# Nanobody replacements against ModC

The target is the ABC transporter domain of the molybdenum import ATP-binding protein ModC from Vibrio cholerae serotype O1.

Target sequence: MSEVILQLQKRLGETQLDVDLRLPAVGICAIFGRSGAGKTSLINLISGLTTPDVGEIHLAGRTLFSSSQGIQLPIEQRKIGYVFQDARLFPHYTVRGNLNYGVTDADPEYFASVTRLLALEPLLVRYPRDLSGGEKQRVAIGRALLSKPDLLLMDEPLASLDMPRKKEVMPFLENLAQHFRLPILYVSHSMQEILRLADHLVVLEQGKVLSAGPIEQVWSSKAMRPWQSFS

Starting nanobody, numbered sequentially along the chain: QVQLQESGGGLVQPGGSLRLSCAASGSIVRGNYVGWYRQAPGKQREPVAISFPSGTTKYAEPVKGRFTISRDNAQNKVYLQMNSLKPEDTAVYYCWLFDIPRFELSWGQGTQVTVSS

Predicted complex (target, then binder):
């Protein structure tokens, strides 16, 4: 049973984004492809930052968008956490302040669970300027999780990090989906990240899905041949 | 640093068999991705076989039914059994391993397989 249903079209200049995907309710699904393939545009449509021309978006039994039914949920009602490549932490708030931004109902046990999982406890009194890139990303992930989302979107969350910082963050990403029982859409161009993290893989090229499914099936497919050199 | 060393290549007649072996330094075959690629003269490197951390194996279409990847976790080795060899299988064969905990990809130096009548 799919918990994330994406049936949508969107004109992106000269490229037509056209996807028909049903993704698992729990786990990391990587969205992979060349620059300009429509990866970021796809997760922006899901989050509501942009609007599809036509189609359906369903999440956790809820309809986020339906052109046929005239449904378009505003961003704040979609229950989606979005982790950007550059973390986008508020510089004048402490780590605790960033984590609690937008939290309306205190939940101390959940806060403790998130901060423990992400090893954020010793950082809570610091400001973003005092954090490494890896620490910033862990805070951004924690902030997104504390909104209690039904879906987590990550747009190249490791792309700006050097290898030591990537290795610092990778263990935290590995366990998120199973620990919190939620789907994660992970946009990346790194096959190594995908092999480490993903259970499901979507290969996107020029707005079209070339292959989608369990990583073991997709990785061996014809669509992946250009990328199998790992360089 | 993981070191991979292939062996078992050579000259064989069409229809013959070869078994390639890949020895890895350290106890890192268990639980990681391991696989084989090949590169024929004038062509790009292409996948041959992969063994996933789960134990699932997958093969490129040209070799399905003829090649079998396996691993020996105790001896820290990966094998490729190649049966019913064809001239099209002539290539340098490379072992690779992705060390999941260390987030590191390693390649062997390659071993030549030549299938010629």
């Amino acid at each position: 049973m799919s918990e994330v249903i994406l049936q949508l079209q969107k004109r992106l200049g000269e490229t037509q984004l056209d996807v028909d995907l049903r993704l698992p309710a729990v786990g990391i699904c990587a969205i992979f492809g060349r620059s300009g393939a429509g990866k970021t545009s796809l997760i922006n449509l899901i989050s509501g930052l942009t609007t599809p021309d036509v189609g359906e978006i369903h999440l956790a039994g809820r309809t986020l968008f339906s052109s046929s039914q005239g449904i378009q949920l505003p961003i704040e009602q979609r229950k989606i956490g979005y982790v950007f490549q550059d973390a986008r932490l508020f510089p004048h708030y402490t780590v605790r302040g960033n984590l609690n931004y937008g939290v309306t109902d205190a939940d101390p046990e959940y806060f403790a669970s998130v901060t423990r999982l992400l090893a954020l406890e010793p950082l809570l009194v610091r400001y973003p300027r005092d954090l490494s890139g890896g620490e910033k990303q862990r805070v951004a992930i924690g902030r997104a999780l504390l909104s209690k989302p039904d879906l987590l979107l990550m747009d190249e969350p490791l792309a700006s990090l050097d290898m030591p910082r990537k290795k610092e963050v990778m263990p935290f990403l590995e366990n998120l989906a199973q620990h919190f029982r939620l789907p994660i859409l992970y946009v990346s161009h790194s096959m190594q990240e995908i092999l480490r993290l993903a259970d499901h893989l979507v290969v996107l090229e020029q707005g079209k899905v070339l292959s989608a499914g369990p990583i073991e099936q997709v990785w061996s497919s014809k669509a992946m041949r250009p990328w199998q050199s790992f360089s | 640093q993981v070191q991979l060393q292939e062996s078992g290549g050579g000259l064989v007649q069409p229809g013959g068999s070869l078994r390639l072996s890949c020895a890895a330094s350290g106890s890192i075959v268990r639980g990681n991705y391991v696989g084989w690629y090949r590169q024929a003269p004038g062509k790009q490197r292409e996948p041959v076989a992969i063994s996933f951390p789960s134990g699932t194996t997958k093969y490129a279409e040209p070799v399905k039914g003829r090649f079998t990847i396996s691993r020996d976790n105790a001896q820290n080795k990966v094998y490729l059994q190649m049966n019913s060899l064809k001239p099209e299988d002539t290539a340098v064969y490379y072992c690779w391993l992705f060390d999941i905990p260390r987030f590191e990809l390693s390649w062997g130096q390659g071993t030549q397989v030549t299938v010629s009548s």

All structures and binding effects here are computed, not measured.

## Step 1: F98I and I100M

Binder F98 packs against target Q192, L195 and R196, while binder I100 touches R196. What do these CDR3 replacements do?

Prediction: The variant ranks far lower, with no reliable pose, so the start remains the working design. Isoleucine may cover less surface than the ring, though either replacement could be responsible.

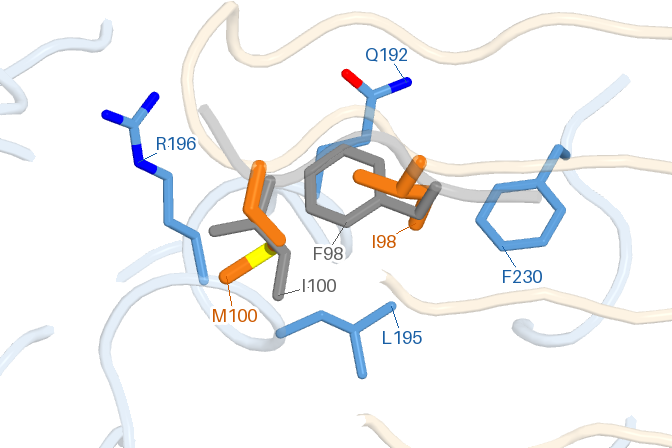
F98I and I100M near target Q192, L195 and R196, with old side chains gray, new ones orange and target residues blue. Each close-up shows one of several predicted models, with close polar atoms joined by dashes; the text goes by what most predictions agree on, which may be fewer bonds.

## Step 2: T56I and F103K

Binder T56 hydrogen-bonds to target E216, and binder F103 contacts target M163, K167, M170, Q192, E193 and R196. How do isoleucine and lysine fare?

Prediction: Binding is much less likely, by the model, and no dependable pose emerges. Isoleucine lacks threonine's hydroxyl, and lysine may sit poorly among methionines and positive charges.

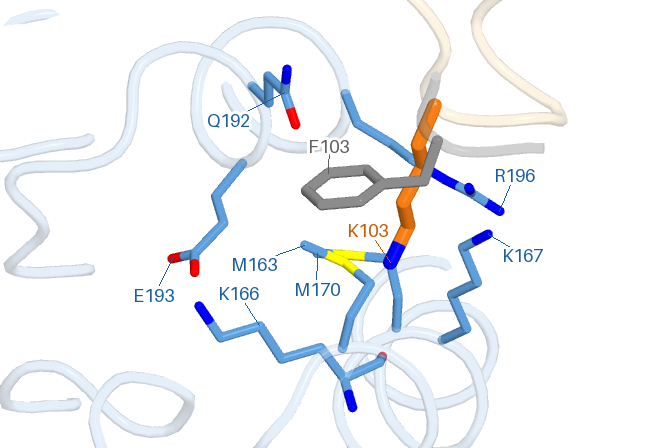
F103K among target M163, K167, M170 and R196.

## Step 3: S54N and F103M

Binder S54 hydrogen-bonds to target E216, and binder F103 lies against the patch around target M170. What follows from replacing both?

Prediction: The pair ranks higher and enters the working design. N54 keeps the bond, while M103 packs against target M170, Q192, E193 and R196. Binder P101 gains a backbone hydrogen bond to R196, and binder T56 loses its bond to E216. Flexible methionine may let the loop settle, but its contribution is not isolated.

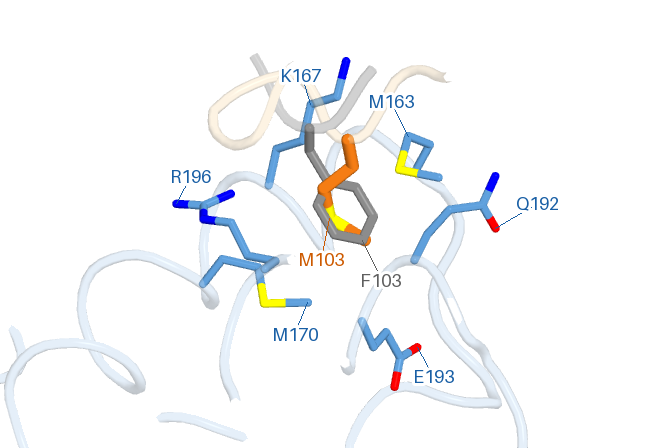
F103M beside target M170, Q192, E193 and R196.

## Step 4: I50A and N54Q

In CDR2, binder I50 touches target W219 and binder N54 bonds to target E216. What if one shrinks and the other lengthens?

Prediction: A much weaker binder is expected, and its placement is uncertain. Alanine may leave a gap, or glutamine may overshoot its partner.

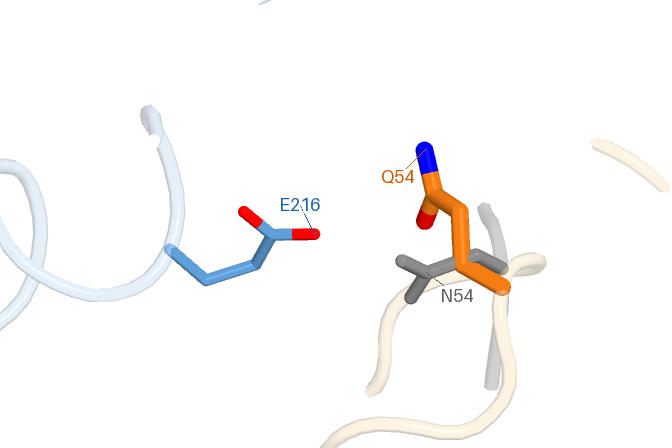
N54Q near target E216, overlaid on the earlier pose.

## Step 5: T56A and M103F

Binder T56 rests on target E216, and binder M103 on the M170 patch. How does alanine combine with the original phenylalanine?

Prediction: The combination is strongly deleterious in the model, leaving no trustworthy pose. The starting design accommodates F103, which casts suspicion on T56A without settling the matter.

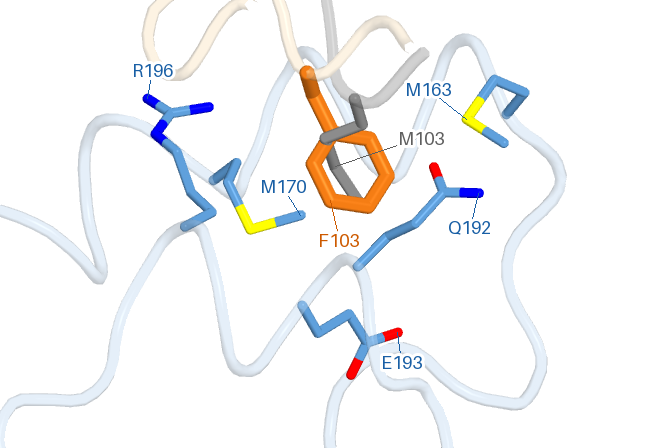
M103F beside target M170, Q192, E193 and R196.

## Step 6: I50L and F52P

Binder I50 and F52 both touch target W219, and F52 also meets target E216. What happens with leucine and proline?

Prediction: Affinity is expected to fall sharply, and the model cannot place the binder reliably. Proline removes the aromatic ring and may distort CDR2.

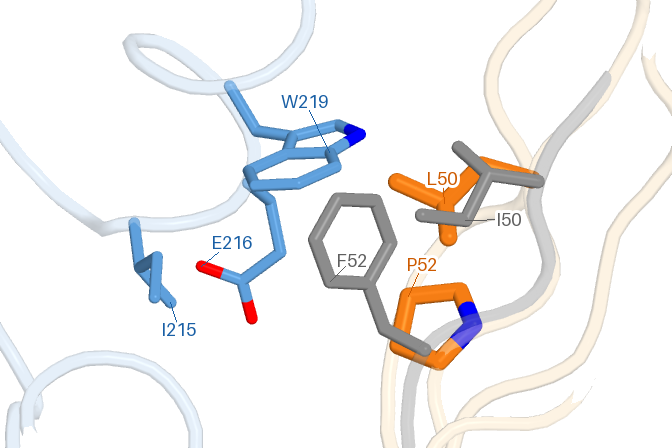
I50L and F52P near target E216 and W219, overlaid on the earlier pose.

## Step 7: F52R and R102Q

Binder F52 lies against target E216 and W219, while the backbone of binder R102 bonds to target K167. What does moving the positive charge do?

Prediction: This variant ranks lower and is set aside. In a different pose, R52 forms salt bridges with target D199 and E216, and Q102 has no lasting contact. The charge pairs apparently fail to compensate for the lost interactions.

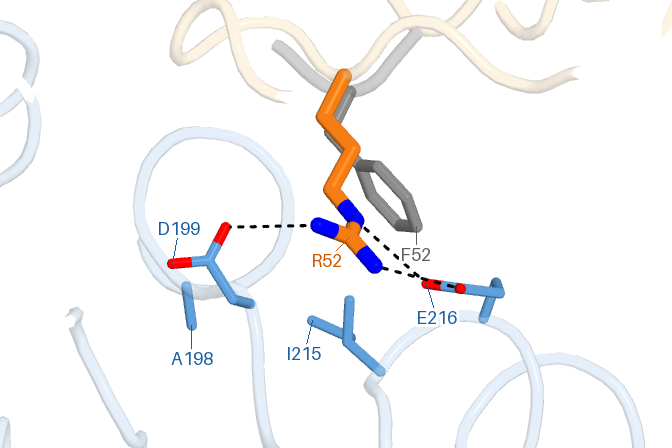
F52R near target D199 and E216, with the old binder overlaid on the new pose.

## Step 8: Y33H and I100K

Binder Y33, in CDR1, packs against target L195 and bonds to its backbone, while binder I100 touches target R196. How do histidine and lysine compare?

Prediction: The pair is expected to enhance affinity and joins the working design. H33 preserves both interactions, and K100 packs against R196 while bonding to it through its own backbone. Binder P47 reaches target R225, but binder Y37, I50 and W96 lose interactions with target Q228, W219 and F230, respectively. The smaller ring or the added backbone bond may help.

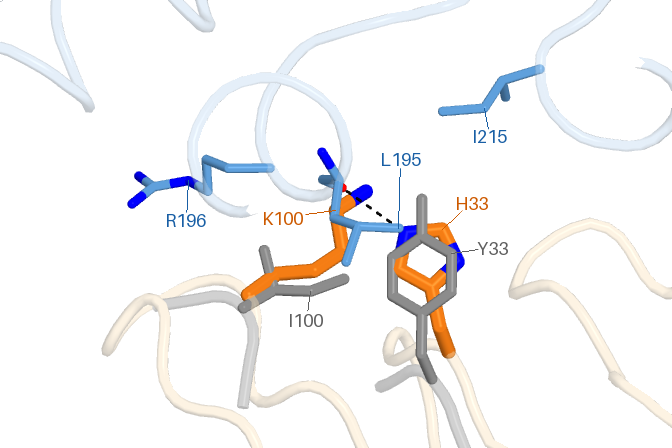
Y33H and I100K beside target L195 and R196.

## Step 9: I28T and T56A

Binder I28 has no persistent target contact, and binder T56 touches target E216. What is the effect of replacing them?

Prediction: The result ranks far lower. T28 makes no lasting contact and A56 still touches E216, so the contacts do not explain the drop. T56A also appears in step 5, suggesting that threonine matters.

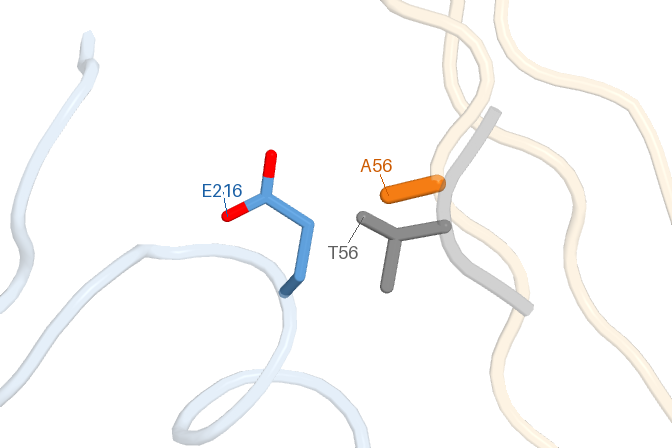
T56A beside target E216.

## Step 10: F52N and R102S

Binder F52 covers target E216 and W219, whereas binder R102 now only grazes target K167. How do small polar residues perform?

Prediction: By the model, this variant is far less likely to bind and has no convincing pose. Lost aromatic packing is a plausible cause, though R102S may contribute.

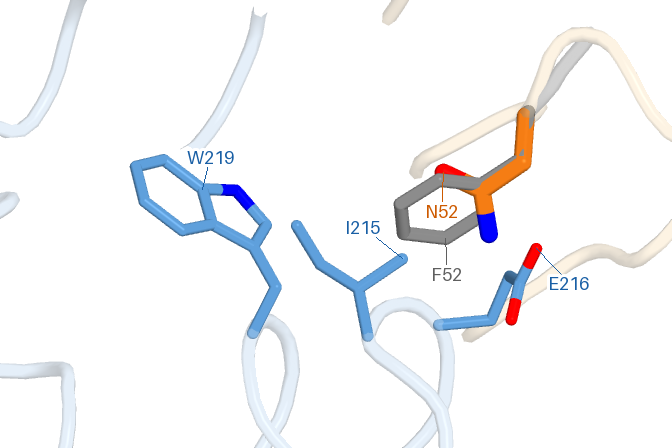
F52N near target E216 and W219, overlaid on the earlier pose.

## Step 11: N54S and K58T

Binder N54 bonds to target E216, and binder K58 lies against target E216 and S220. What do short hydroxyl side chains do here?

Prediction: The replacements are predicted to be beneficial, and the working design takes both. The restored S54 keeps the E216 bond. T58 packs against E216 and hydrogen-bonds to S220, while binder Y37 gains contact with target F230. Threonine's new bond may account for the gain, though it is not tested alone.

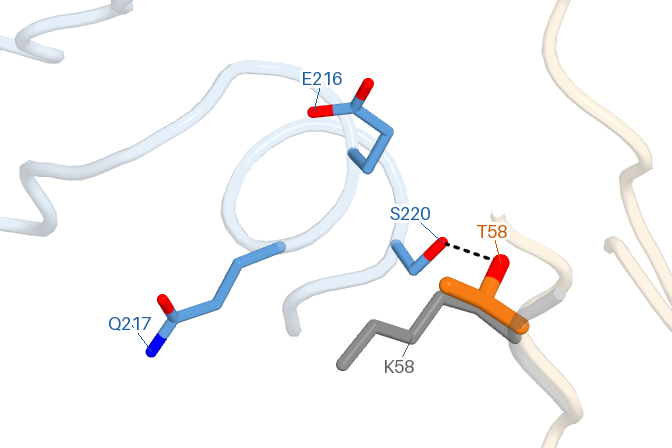
K58T beside target E216 and S220.

## Step 12: T58N and K100R

Binder T58 touches target E216 and bonds to S220, while binder K100 engages target R196. What changes with asparagine and arginine?

Prediction: A weaker binder is expected, so neither is kept. N58 bonds to S220 and the E216 backbone. R100 forms a salt bridge with target E174 and bonds to the R196 backbone. Both lose their predecessors' packing, which may outweigh the polar gains.

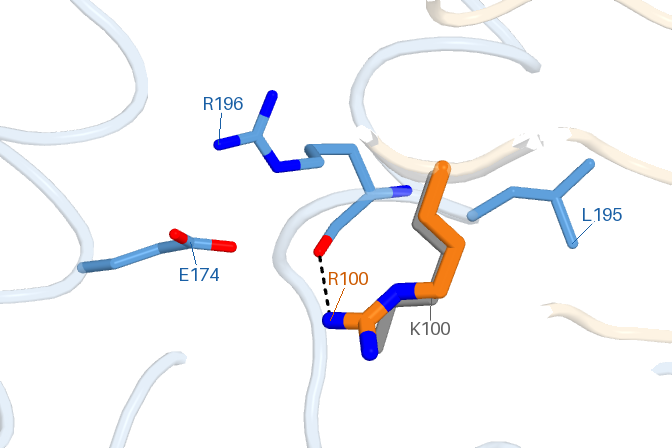
K100R near target E174 and R196.

## Step 13: H33R and R102K

Binder H33 holds target L195, and binder R102 makes a backbone bond to target K167. How does this pair fare?

Prediction: It ranks far lower, without a credible pose. Long, charged arginine may fit L195 less well than the rings of tyrosine or histidine, although R102K could share the blame.

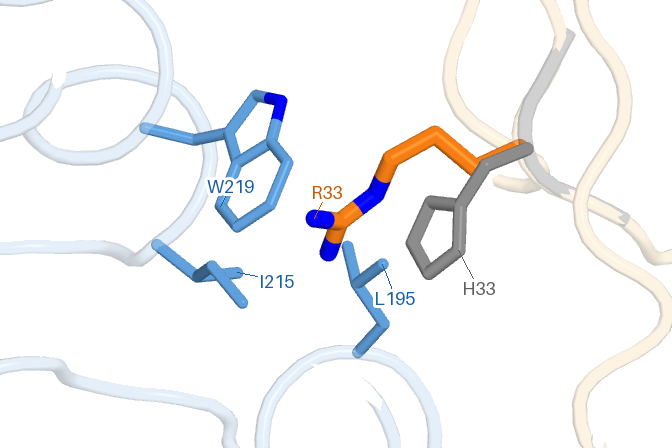
H33R near target L195 and W219, overlaid on the earlier pose.

## Step 14: F52Y and F98W

Binder F52 meets target E216 and W219, and binder F98 meets target Q192, L195 and R196. What happens with larger aromatics?

Prediction: Expected affinity drops steeply, and the pose is unresolved. At least one site may lack room for the extra bulk.

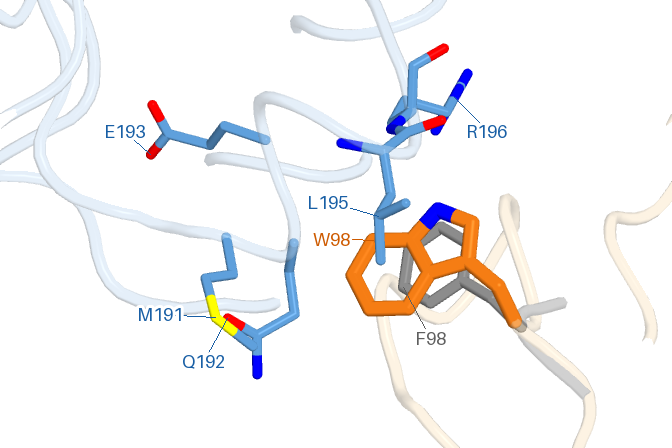
F98W near target Q192, L195 and R196, overlaid on the earlier pose.

## Step 15: T58N and W96Y

Binder T58 contacts target E216 and S220, and binder W96 packs against target W219. What do asparagine and a smaller ring do?

Prediction: The model finds the pair strongly deleterious. N58 bonds as in step 12 and binder I50 reaches S220, but Y96 only brushes W219. Lost tryptophan packing probably adds to any cost of T58N.

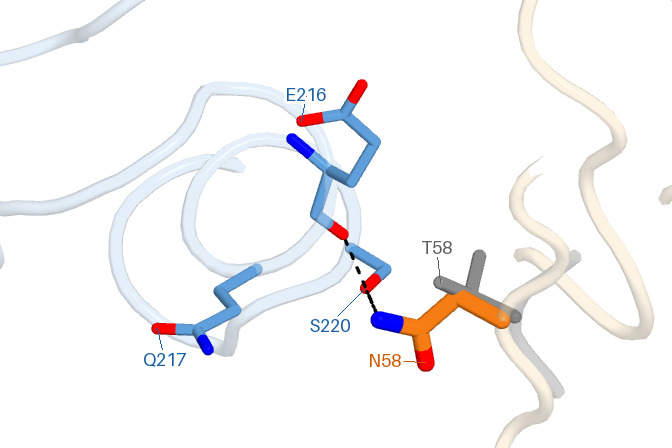
T58N beside target E216 and S220.

## Step 16: F98M and L105N

Binder F98 spans target Q192, L195 and R196, while binder L105 just skims L195. How do methionine and asparagine compare?

Prediction: The variant ranks far lower and is dropped. M98 retains Q192 and L195 but loses R196, and N105 only grazes Q192 and L195. Phenylalanine's shape may be needed to span this site.

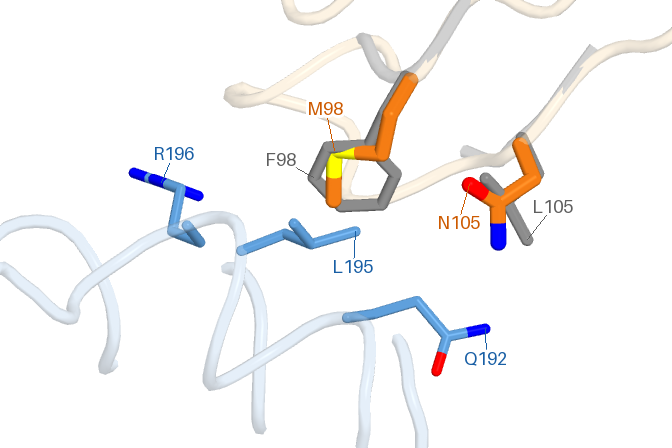
F98M and L105N near target Q192, L195 and R196.

## What does this target want from a binder?

The best design comes from step 11 and carries Y33H, K58T, I100K and F103M. It ranks far above the start, with a confidently modelled interface.

Final sequence: QVQLQESGGGLVQPGGSLRLSCAASGSIVRGNHVGWYRQAPGKQREPVAISFPSGTTTYAEPVKGRFTISRDNAQNKVYLQMNSLKPEDTAVYYCWLFDKPRMELSWGQGTQVTVSS

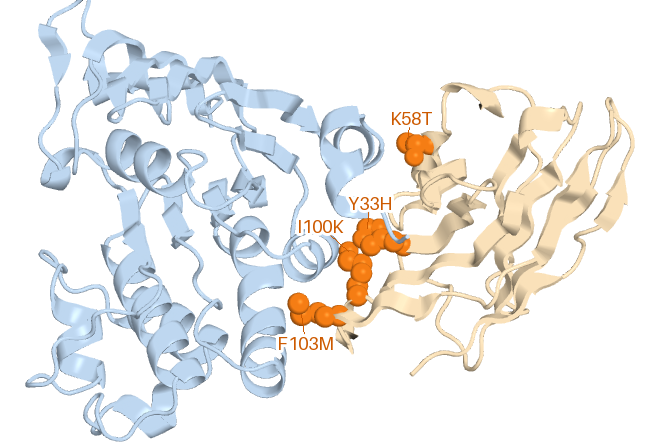
The final complex, with the target pale blue, the binder pale orange and side chains differing from the start as orange spheres.

The predictions favor aromatic packing on the target's helices: binder F52 and W96 against W219, F98 across Q192, L195 and R196, and H33 on L195. Binder Y37 and W107 cover F230 in the target's tail, where binder Q44 bonds to S229.

Around target E216 and S220, they favor short hydroxyl residues at binder positions 54, 56 and 58. In CDR3, they favor flexible, nonpolar M103 against target M170, backbone bonds from binder K100, P101 and R102 to target R196 and K167, and a salt bridge from binder E104 to K167.

They disfavor variants that replace F52, W96, F98 or T56, put long charged residues at 33 or 103, or trade packing for salt bridges. Because every replacement is tested in a pair, these individual preferences remain inferences.